# A helical minibinder against a GntR family regulator

The starting design is a 74-residue minibinder that lays two of its three helices against a GntR family transcriptional regulator from Intestinibaculum porci.

Target, possibly one domain of the full protein: MFQLDPQSKASIYEQVVDYMKKLMIMQVLKADDKLPSVREFSKAIMVNPNTVSKAYKELERQGFTYTISGKGTFVAKREMTRDPKQVETLLTRIYEGYKELRYLGYGQDEALEIMDDFIKRRDAHDSH

Starting binder: SEELKKYAEAVEERIKRMKRAAKLPINRELKTEIVLKIVQFMFLANNGGSAEELEKTLEELEKLLEKAEEIAAQ

The predicted pose of the binder on its target:
């Protein structure tokens, strides 16, 4: 489910990175698909091309994209090597959500079951 | 708000349609147009876009998806 938050808490740069990552994670953009050009993207949301360019550089630094000079930016194949720092950051975010479930009164096993059920439902929904 | 939930559901349904269409051979230019429209919608929703702007963007996305689905049905 998309999170729509009209009160901007993230810079435009951060938003562009996030949107593109979500599209790749959701498989709307698949490995080796060409991303929109910086020019096309900046026109679509009416922002400075330098901001979009910075976002594309960040996507490449994170391993989500690669660039072929003269041809554009493309979705990278999923890396088989896992960056421990990135994994720890993701696990920390997951843990914070788990703590909030526990605060709401769910027991440990109950919270884990709810999370598992939610993931399974979302994976089934996204497969259609 | 409840209005934003409605829009989020509408976009999610259209993304599901895009995923299904993307499994079939649609041209790169059309795929790019659809991606840009989705991004435009998300940007408007998160940066104070009006209900009119959001609805117009969703209508344009719908037309692009219909075109993609017609091509996929060939």
């Amino acid at each position: 489910m998309f999170q729509l938050d009209p009160q901007s808490k993230a810079s435009i740069y951060e938003q562009v990175v996030d949107y593109m990552k979500k599209l790749m994670i959701m498989q709307v953009l698949k490995a080796d698909d060409k991303l929109p050009s910086v020019r096309e993207f900046s026109k679509a949301i009416m922002v400075n091309p330098n901001t979009v360019s910075k976002a594309y550089k960040e996507l490449e630094r994170q391993g989500f994209t690669y660039t072929i000079s003269g041809k554009g930016t493309f979705v990278a194949k999923r890396e088989m090597t896992r960056d421990p720092k990135q994994v720890e950051t993701l696990l920390t975010r997951i843990y914070e959500g788990y703590k909030e479930l526990r605060y709401l009164g769910y027991g440990q096993d109950e919270a884990l079951e709810i999370m598992d059920d939610f993931i399974k439902r979302r994976d089934a929904h996204d497969s259609h | 708000s409840e209005e934003l939930k409605k829009y989020a559901e509408a976009v999610e349904e259209r993304i599901k349609r895009m995923k299904r269409a993307a499994k079939l051979p649609i041209n790169r230019e059309l795929k790019t147009e659809i991606v840009l429209k989705i991004v435009q919608f998300m940007f408007l929703a998160n940066n104070g876009g009006s209900a009119e702007e959001l609805e117009k963007t969703l209508e344009e996305l719908e037309k692009l998806l219909e075109k993609a689905e017609e091509i996929a049905a060939q």

Helix 2 makes most of the contact, running from the target's Pro36 past its Phe41 to its Tyr19. Helix 1 lies against the target's Phe2, Leu4 and Met26. All structures and outcomes here are model predictions, untested by experiment. Mutations are always in the binder, and each design is made from, and compared with, the current lead.

## The middle of helix 2

The first design, p.Glu12Met + p.Leu36Phe, is computed to be strongly unfavorable. Binder Leu36 normally nestles against target Pro36, Glu40, Phe41 and Ala44, while Glu12 in helix 1 only grazes the target. The mutant cannot be placed with confidence, so crowding by the larger ring is only a guess.

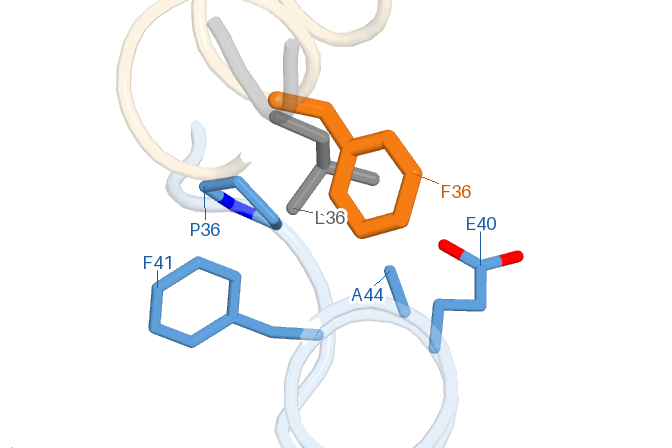
p.Leu36Phe (old side chain gray, new orange) with target Pro36, Glu40, Phe41 and Ala44 (blue). In every panel, a dashed line is a polar contact in that particular model; some don't hold up in repeat predictions, and the text doesn't count them.

Next, p.Ala21Glu + p.Gln40Lys is computed to be favorable and becomes the current lead. Binder position 21 makes no lasting contact either way, and Lys40 gives up glutamine's hydrogen bond to the backbone of target Ala44. Helix 1 adjusts, bringing Lys5 onto target Leu4 and Ala8 onto target Phe2, but the contacts offer no clear explanation.

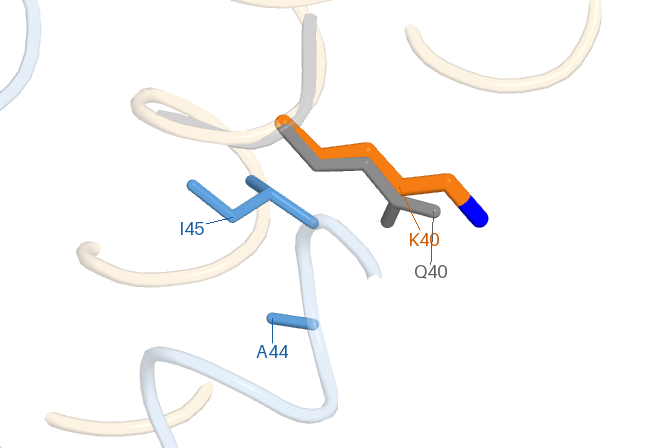
p.Gln40Lys beside target Ala44 and Ile45.

## Around the target's N-terminus

The pair p.Lys19Asp + p.Met42Phe is computed to be unfavorable. Binder Asp19 adds a salt bridge to target Lys30. Phe42 stays on target Tyr19 but trades methionine's contact with target Met1 for Phe2 and Leu4, while binder Ala8 and Val11 lose target Phe2.

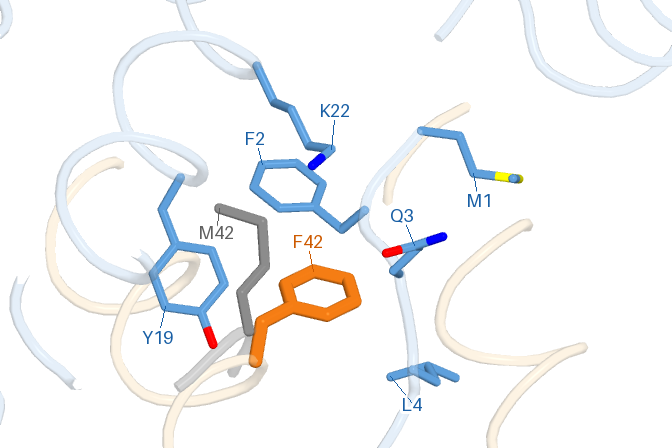
p.Met42Phe among target Met1, Phe2, Leu4 and Tyr19.

With p.Asn27Asp + p.Met42Phe, the computed effect is again unfavorable. Binder position 27 sits in a loop without steady target contact, and Phe42 repeats its exchange of partners. This suggests that the rigid ring disturbs packing that flexible methionine accommodates.

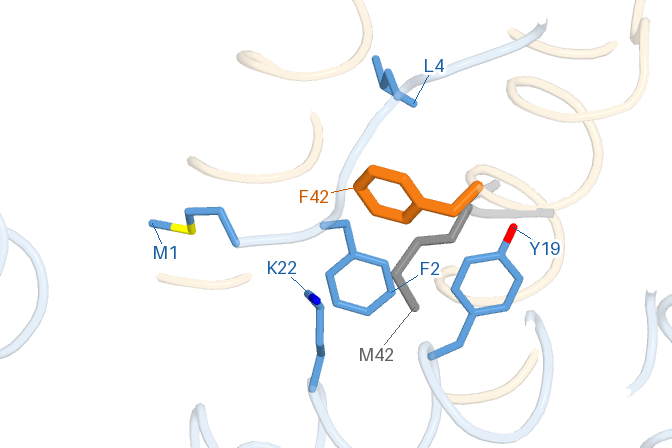
p.Met42Phe with target Met1, Phe2, Tyr19 and Lys22.

Likewise, p.Val11Leu + p.Met42Phe is computed to be unfavorable. Binder Leu11 loses valine's contact with target Phe2. Phe42 touches target Phe2 and Tyr19, but the binder's backbone hydrogen bond to Tyr19 disappears.

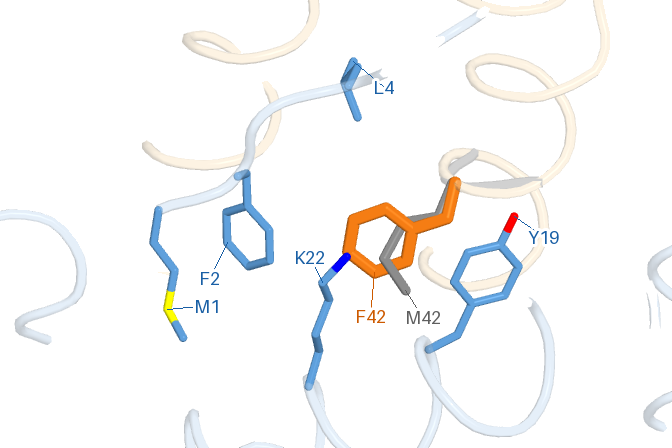
p.Met42Phe near target Phe2, Leu4 and Tyr19.

For p.Phe41Met + p.Asn47Ser, the computed result is unfavorable. Binder Phe41 spans target Phe2 and Leu4, whereas methionine touches only Phe2. Serine, shorter than asparagine, drops the hydrogen bond to target Gln15. Either loss could matter.

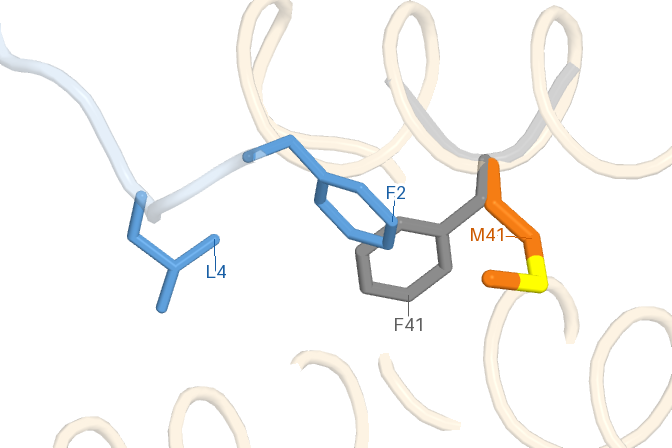
p.Phe41Met against target Phe2 and Leu4.

The design p.Leu4Val + p.Met42Phe is computed to be unfavorable. The shorter binder Val4 hardly reaches target Leu4, and Phe42 again leaves target Met1. Phe42 is never tested alone, but its record with different partners makes it the likely common cause.

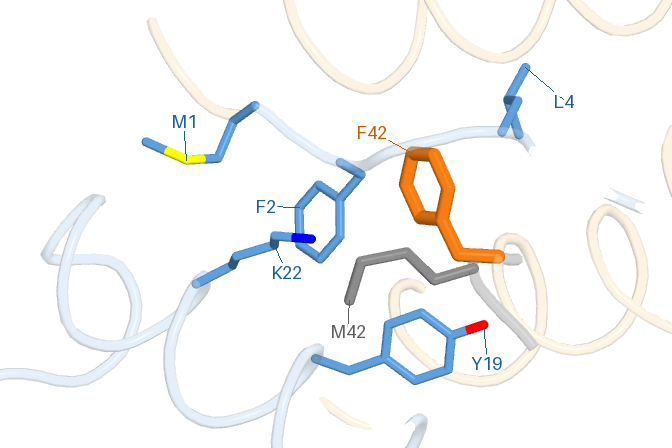
p.Met42Phe beside target Met1, Phe2, Leu4 and Tyr19.

Combining p.Lys16Asn + p.Phe41Leu is computed to be unfavorable. Binder position 16 leaves target Met26 to touch Asp126 and hydrogen-bond to the His125 backbone. Leu41, like Met41, keeps target Phe2 but loses target Leu4, suggesting that a broad ring is needed to cover both.

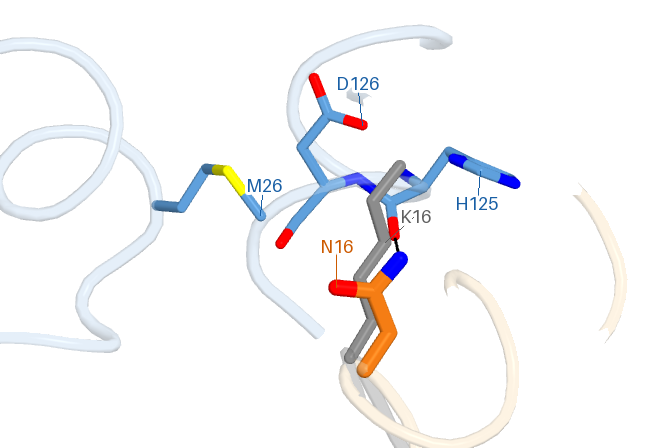
p.Lys16Asn with target Met26, His125 and Asp126.

## Polar edges and hydrophobic patches

The computed effect of p.Lys31His + p.Lys40Arg is unfavorable. Binder His31 keeps a hydrogen bond to the target Val28 backbone but loses the salt bridge to Asp33, as expected of a mostly uncharged side chain. Arg40 restores the bond to the target Ala44 backbone, so that bond alone does not ensure a gain.

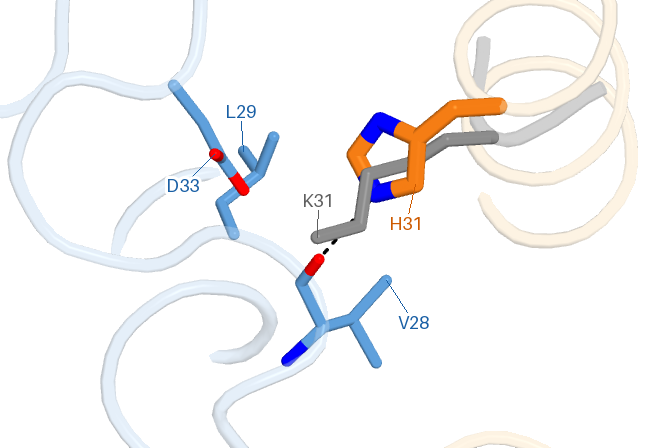
p.Lys31His near target Val28, Leu29 and Asp33.

Next, p.Glu12Arg + p.Leu58Met is computed to be unfavorable. In the current lead, binder Glu12 packs against target Met1 and Phe2 and hydrogen-bonds to their backbone; arginine moves to target Met26 instead. In helix 3, Met58 loses leucine's contact with target Phe2. The binder shifts position, perhaps because both holds on the N-terminus are gone.

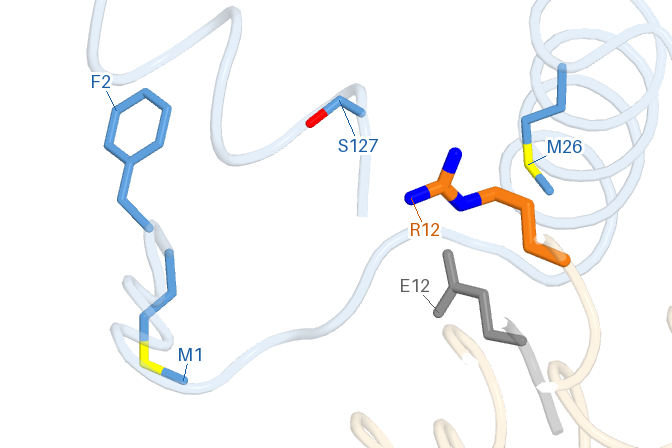
p.Glu12Arg with target Met1, Phe2 and Met26.

For p.Phe43Tyr + p.Leu58Met, the computed outcome is also unfavorable. Binder Phe43 lies among target Ile12, Tyr19, Ile45 and Val47. Tyrosine loses Tyr19, and its hydroxyl may suit this greasy site poorly. Met58 again misses target Phe2, so the blame cannot be assigned.

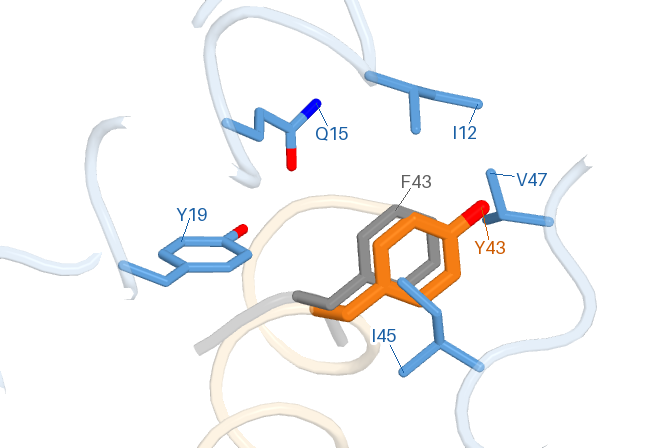
p.Phe43Tyr among target Ile12, Tyr19, Ile45 and Val47.

The pair p.Ile15Tyr + p.Ile38Val is computed to be unfavorable. Binder position 15 moves from target Phe2 to Val28. Val38, a carbon smaller than isoleucine, keeps target Phe2 but loses Met1 and Leu23. Together they probably loosen this hydrophobic cluster.

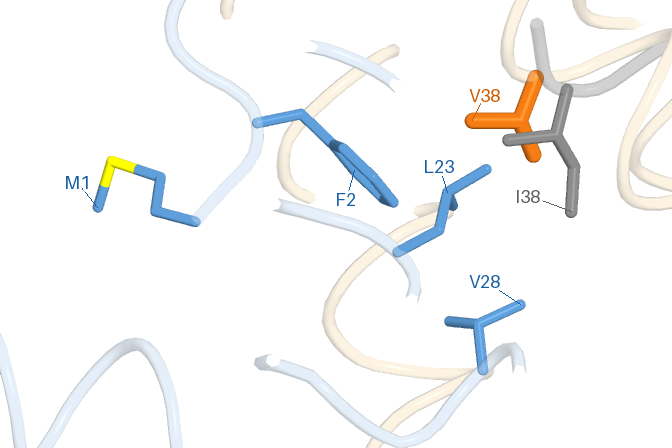
p.Ile38Val with target Met1, Phe2, Leu23 and Val28.

With p.Lys19Arg + p.Asn46Phe, the computed effect is neutral, and the current lead stays. Binder Arg19 adds a hydrogen bond to the target Met26 backbone. Phe46 exchanges asparagine's hydrogen bond to target Tyr19 for packing against Ser8, Ala10 and Gln15. Gains and losses may cancel.

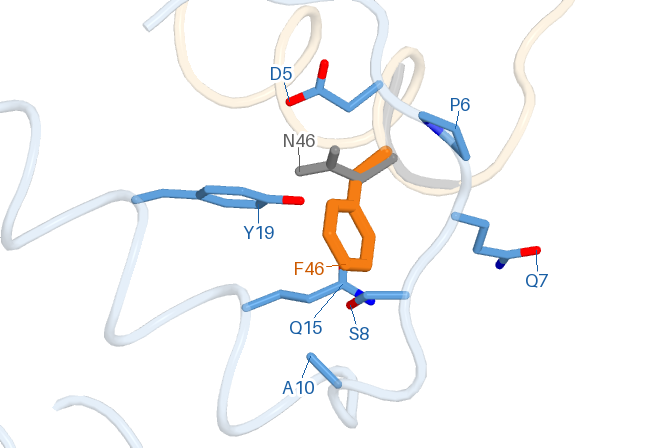
p.Asn46Phe near target Ser8, Ala10, Gln15 and Tyr19.

The design p.Ile15Val + p.Ala45Leu is computed to be unfavorable. Binder Val15 loses target Phe2, as Tyr15 does. Leu45 touches target Leu4 just as alanine does, but binder Leu4, Lys5 and Phe41 all lose that residue, possibly displaced by the added bulk.

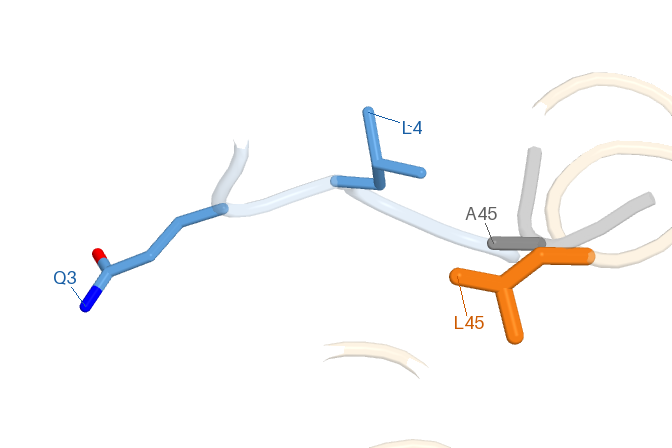
p.Ala45Leu beside target Gln3 and Leu4.

## The Pro36 patch and the ends of helix 2

For p.Leu4Met + p.Leu36Thr, the computed effect is strongly unfavorable. Binder position 4 moves from target Leu4 to Pro6. Small, polar Thr36 retains only target Phe41, losing Pro36, Glu40 and Ala44. Both designs that replace binder Leu36 fare very poorly, hinting that leucine's size and shape matter.

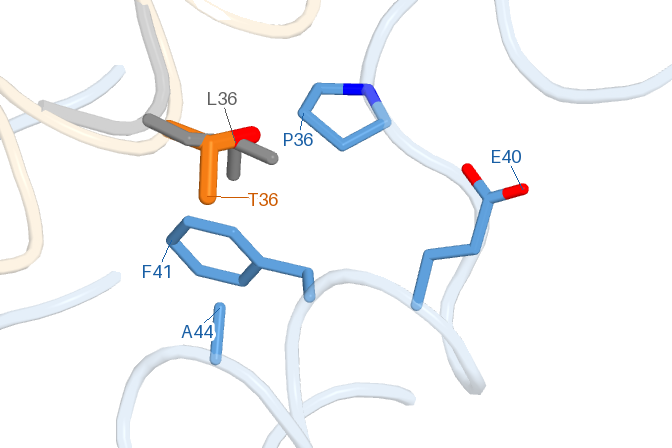
p.Leu36Thr against target Pro36, Glu40, Phe41 and Ala44.

Next, p.Arg28Gln + p.Val35Thr is computed to be neutral and is not carried forward. Binder Arg28 only brushes target Lys34, a like charge, whereas glutamine packs against it and hydrogen-bonds to its backbone. Thr35, shaped like valine, keeps target Leu29 and Pro36, though its polarity might offset a gain.

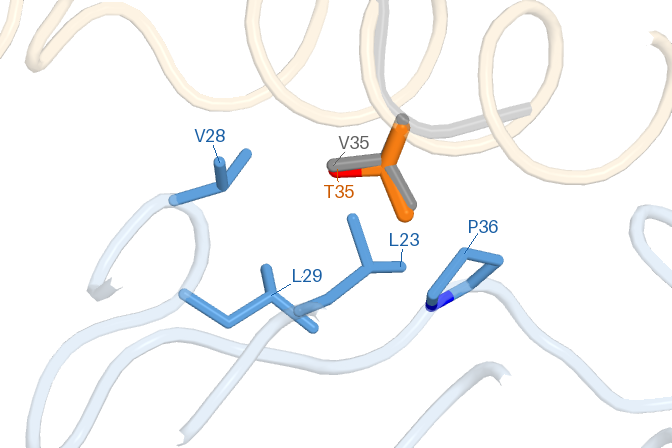
p.Val35Thr with target Leu29 and Pro36.

The pair p.Lys19Asp + p.Arg28Tyr is computed to be favorable and becomes the current lead. Binder Asp19 trades contact with target Gln27 for a salt bridge to Lys30. Tyr28 lays its ring on target Lys34 and Pro36 and hydrogen-bonds to Glu40 and the Ser37 backbone. Both changes look complementary, and neither is tested alone. Asp19's earlier setback may therefore reflect its partner, Phe42.

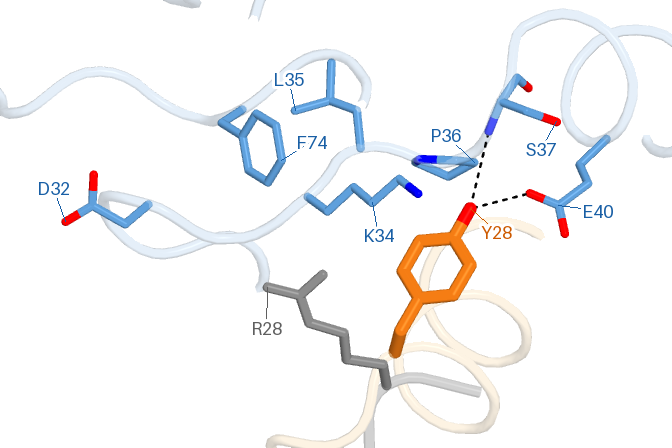
p.Arg28Tyr with target Lys34, Pro36, Ser37 and Glu40.

The design p.Asn47Met + p.Leu58Gln is computed to be strongly unfavorable. Binder Met47 cannot reproduce asparagine's hydrogen bond to target Gln15. Polar Gln58 loses target Phe2, as does binder Val11, and may also weaken the binder's own packing.

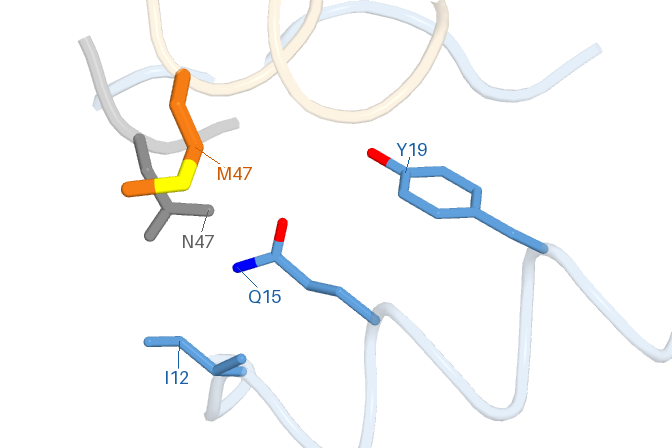
p.Asn47Met near target Ile12, Gln15 and Tyr19.

## What the target wants from a binder

The best design carries p.Lys19Asp + p.Ala21Glu + p.Arg28Tyr + p.Gln40Lys. It is computed to be far more favorable than the start, with a confidently predicted interface.

Final binder: SEELKKYAEAVEERIKRMDREAKLPINYELKTEIVLKIVKFMFLANNGGSAEELEKTLEELEKLLEKAEEIAAQ

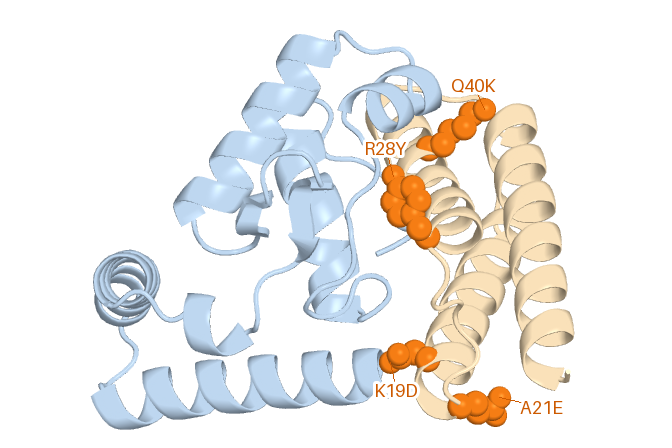
The final complex, with the target pale blue, the binder pale orange and side chains that differ from the start as orange spheres.

Because the mutations come in pairs, preferences at single positions are inferences. The predictions favor closely fitted hydrophobic side chains along helix 2: Leu36 on the patch around target Pro36 and Phe41, Phe43 among target Ile12, Ile45 and Val47, and flexible Met42 against target Met1 and Tyr19. Target Phe2 is a hub for binder Val11, Ile15, Ile38, Phe41 and Leu58, with the ring of binder Phe41 also covering target Leu4.

At the edges, the predictions favor matched polar partners: binder Glu12 with the target's N-terminal backbone, Asp19 with target Lys30, Lys31 with target Asp33, and Asn47 with target Gln15. Binder position 28 suits a tyrosine, which can both pack and hydrogen-bond, while positions 35 and 46 appear more tolerant. The changes to avoid are resizing binder Leu36, putting phenylalanine at 42, and giving up the packing around target Phe2 or the hydrogen bond to target Gln15.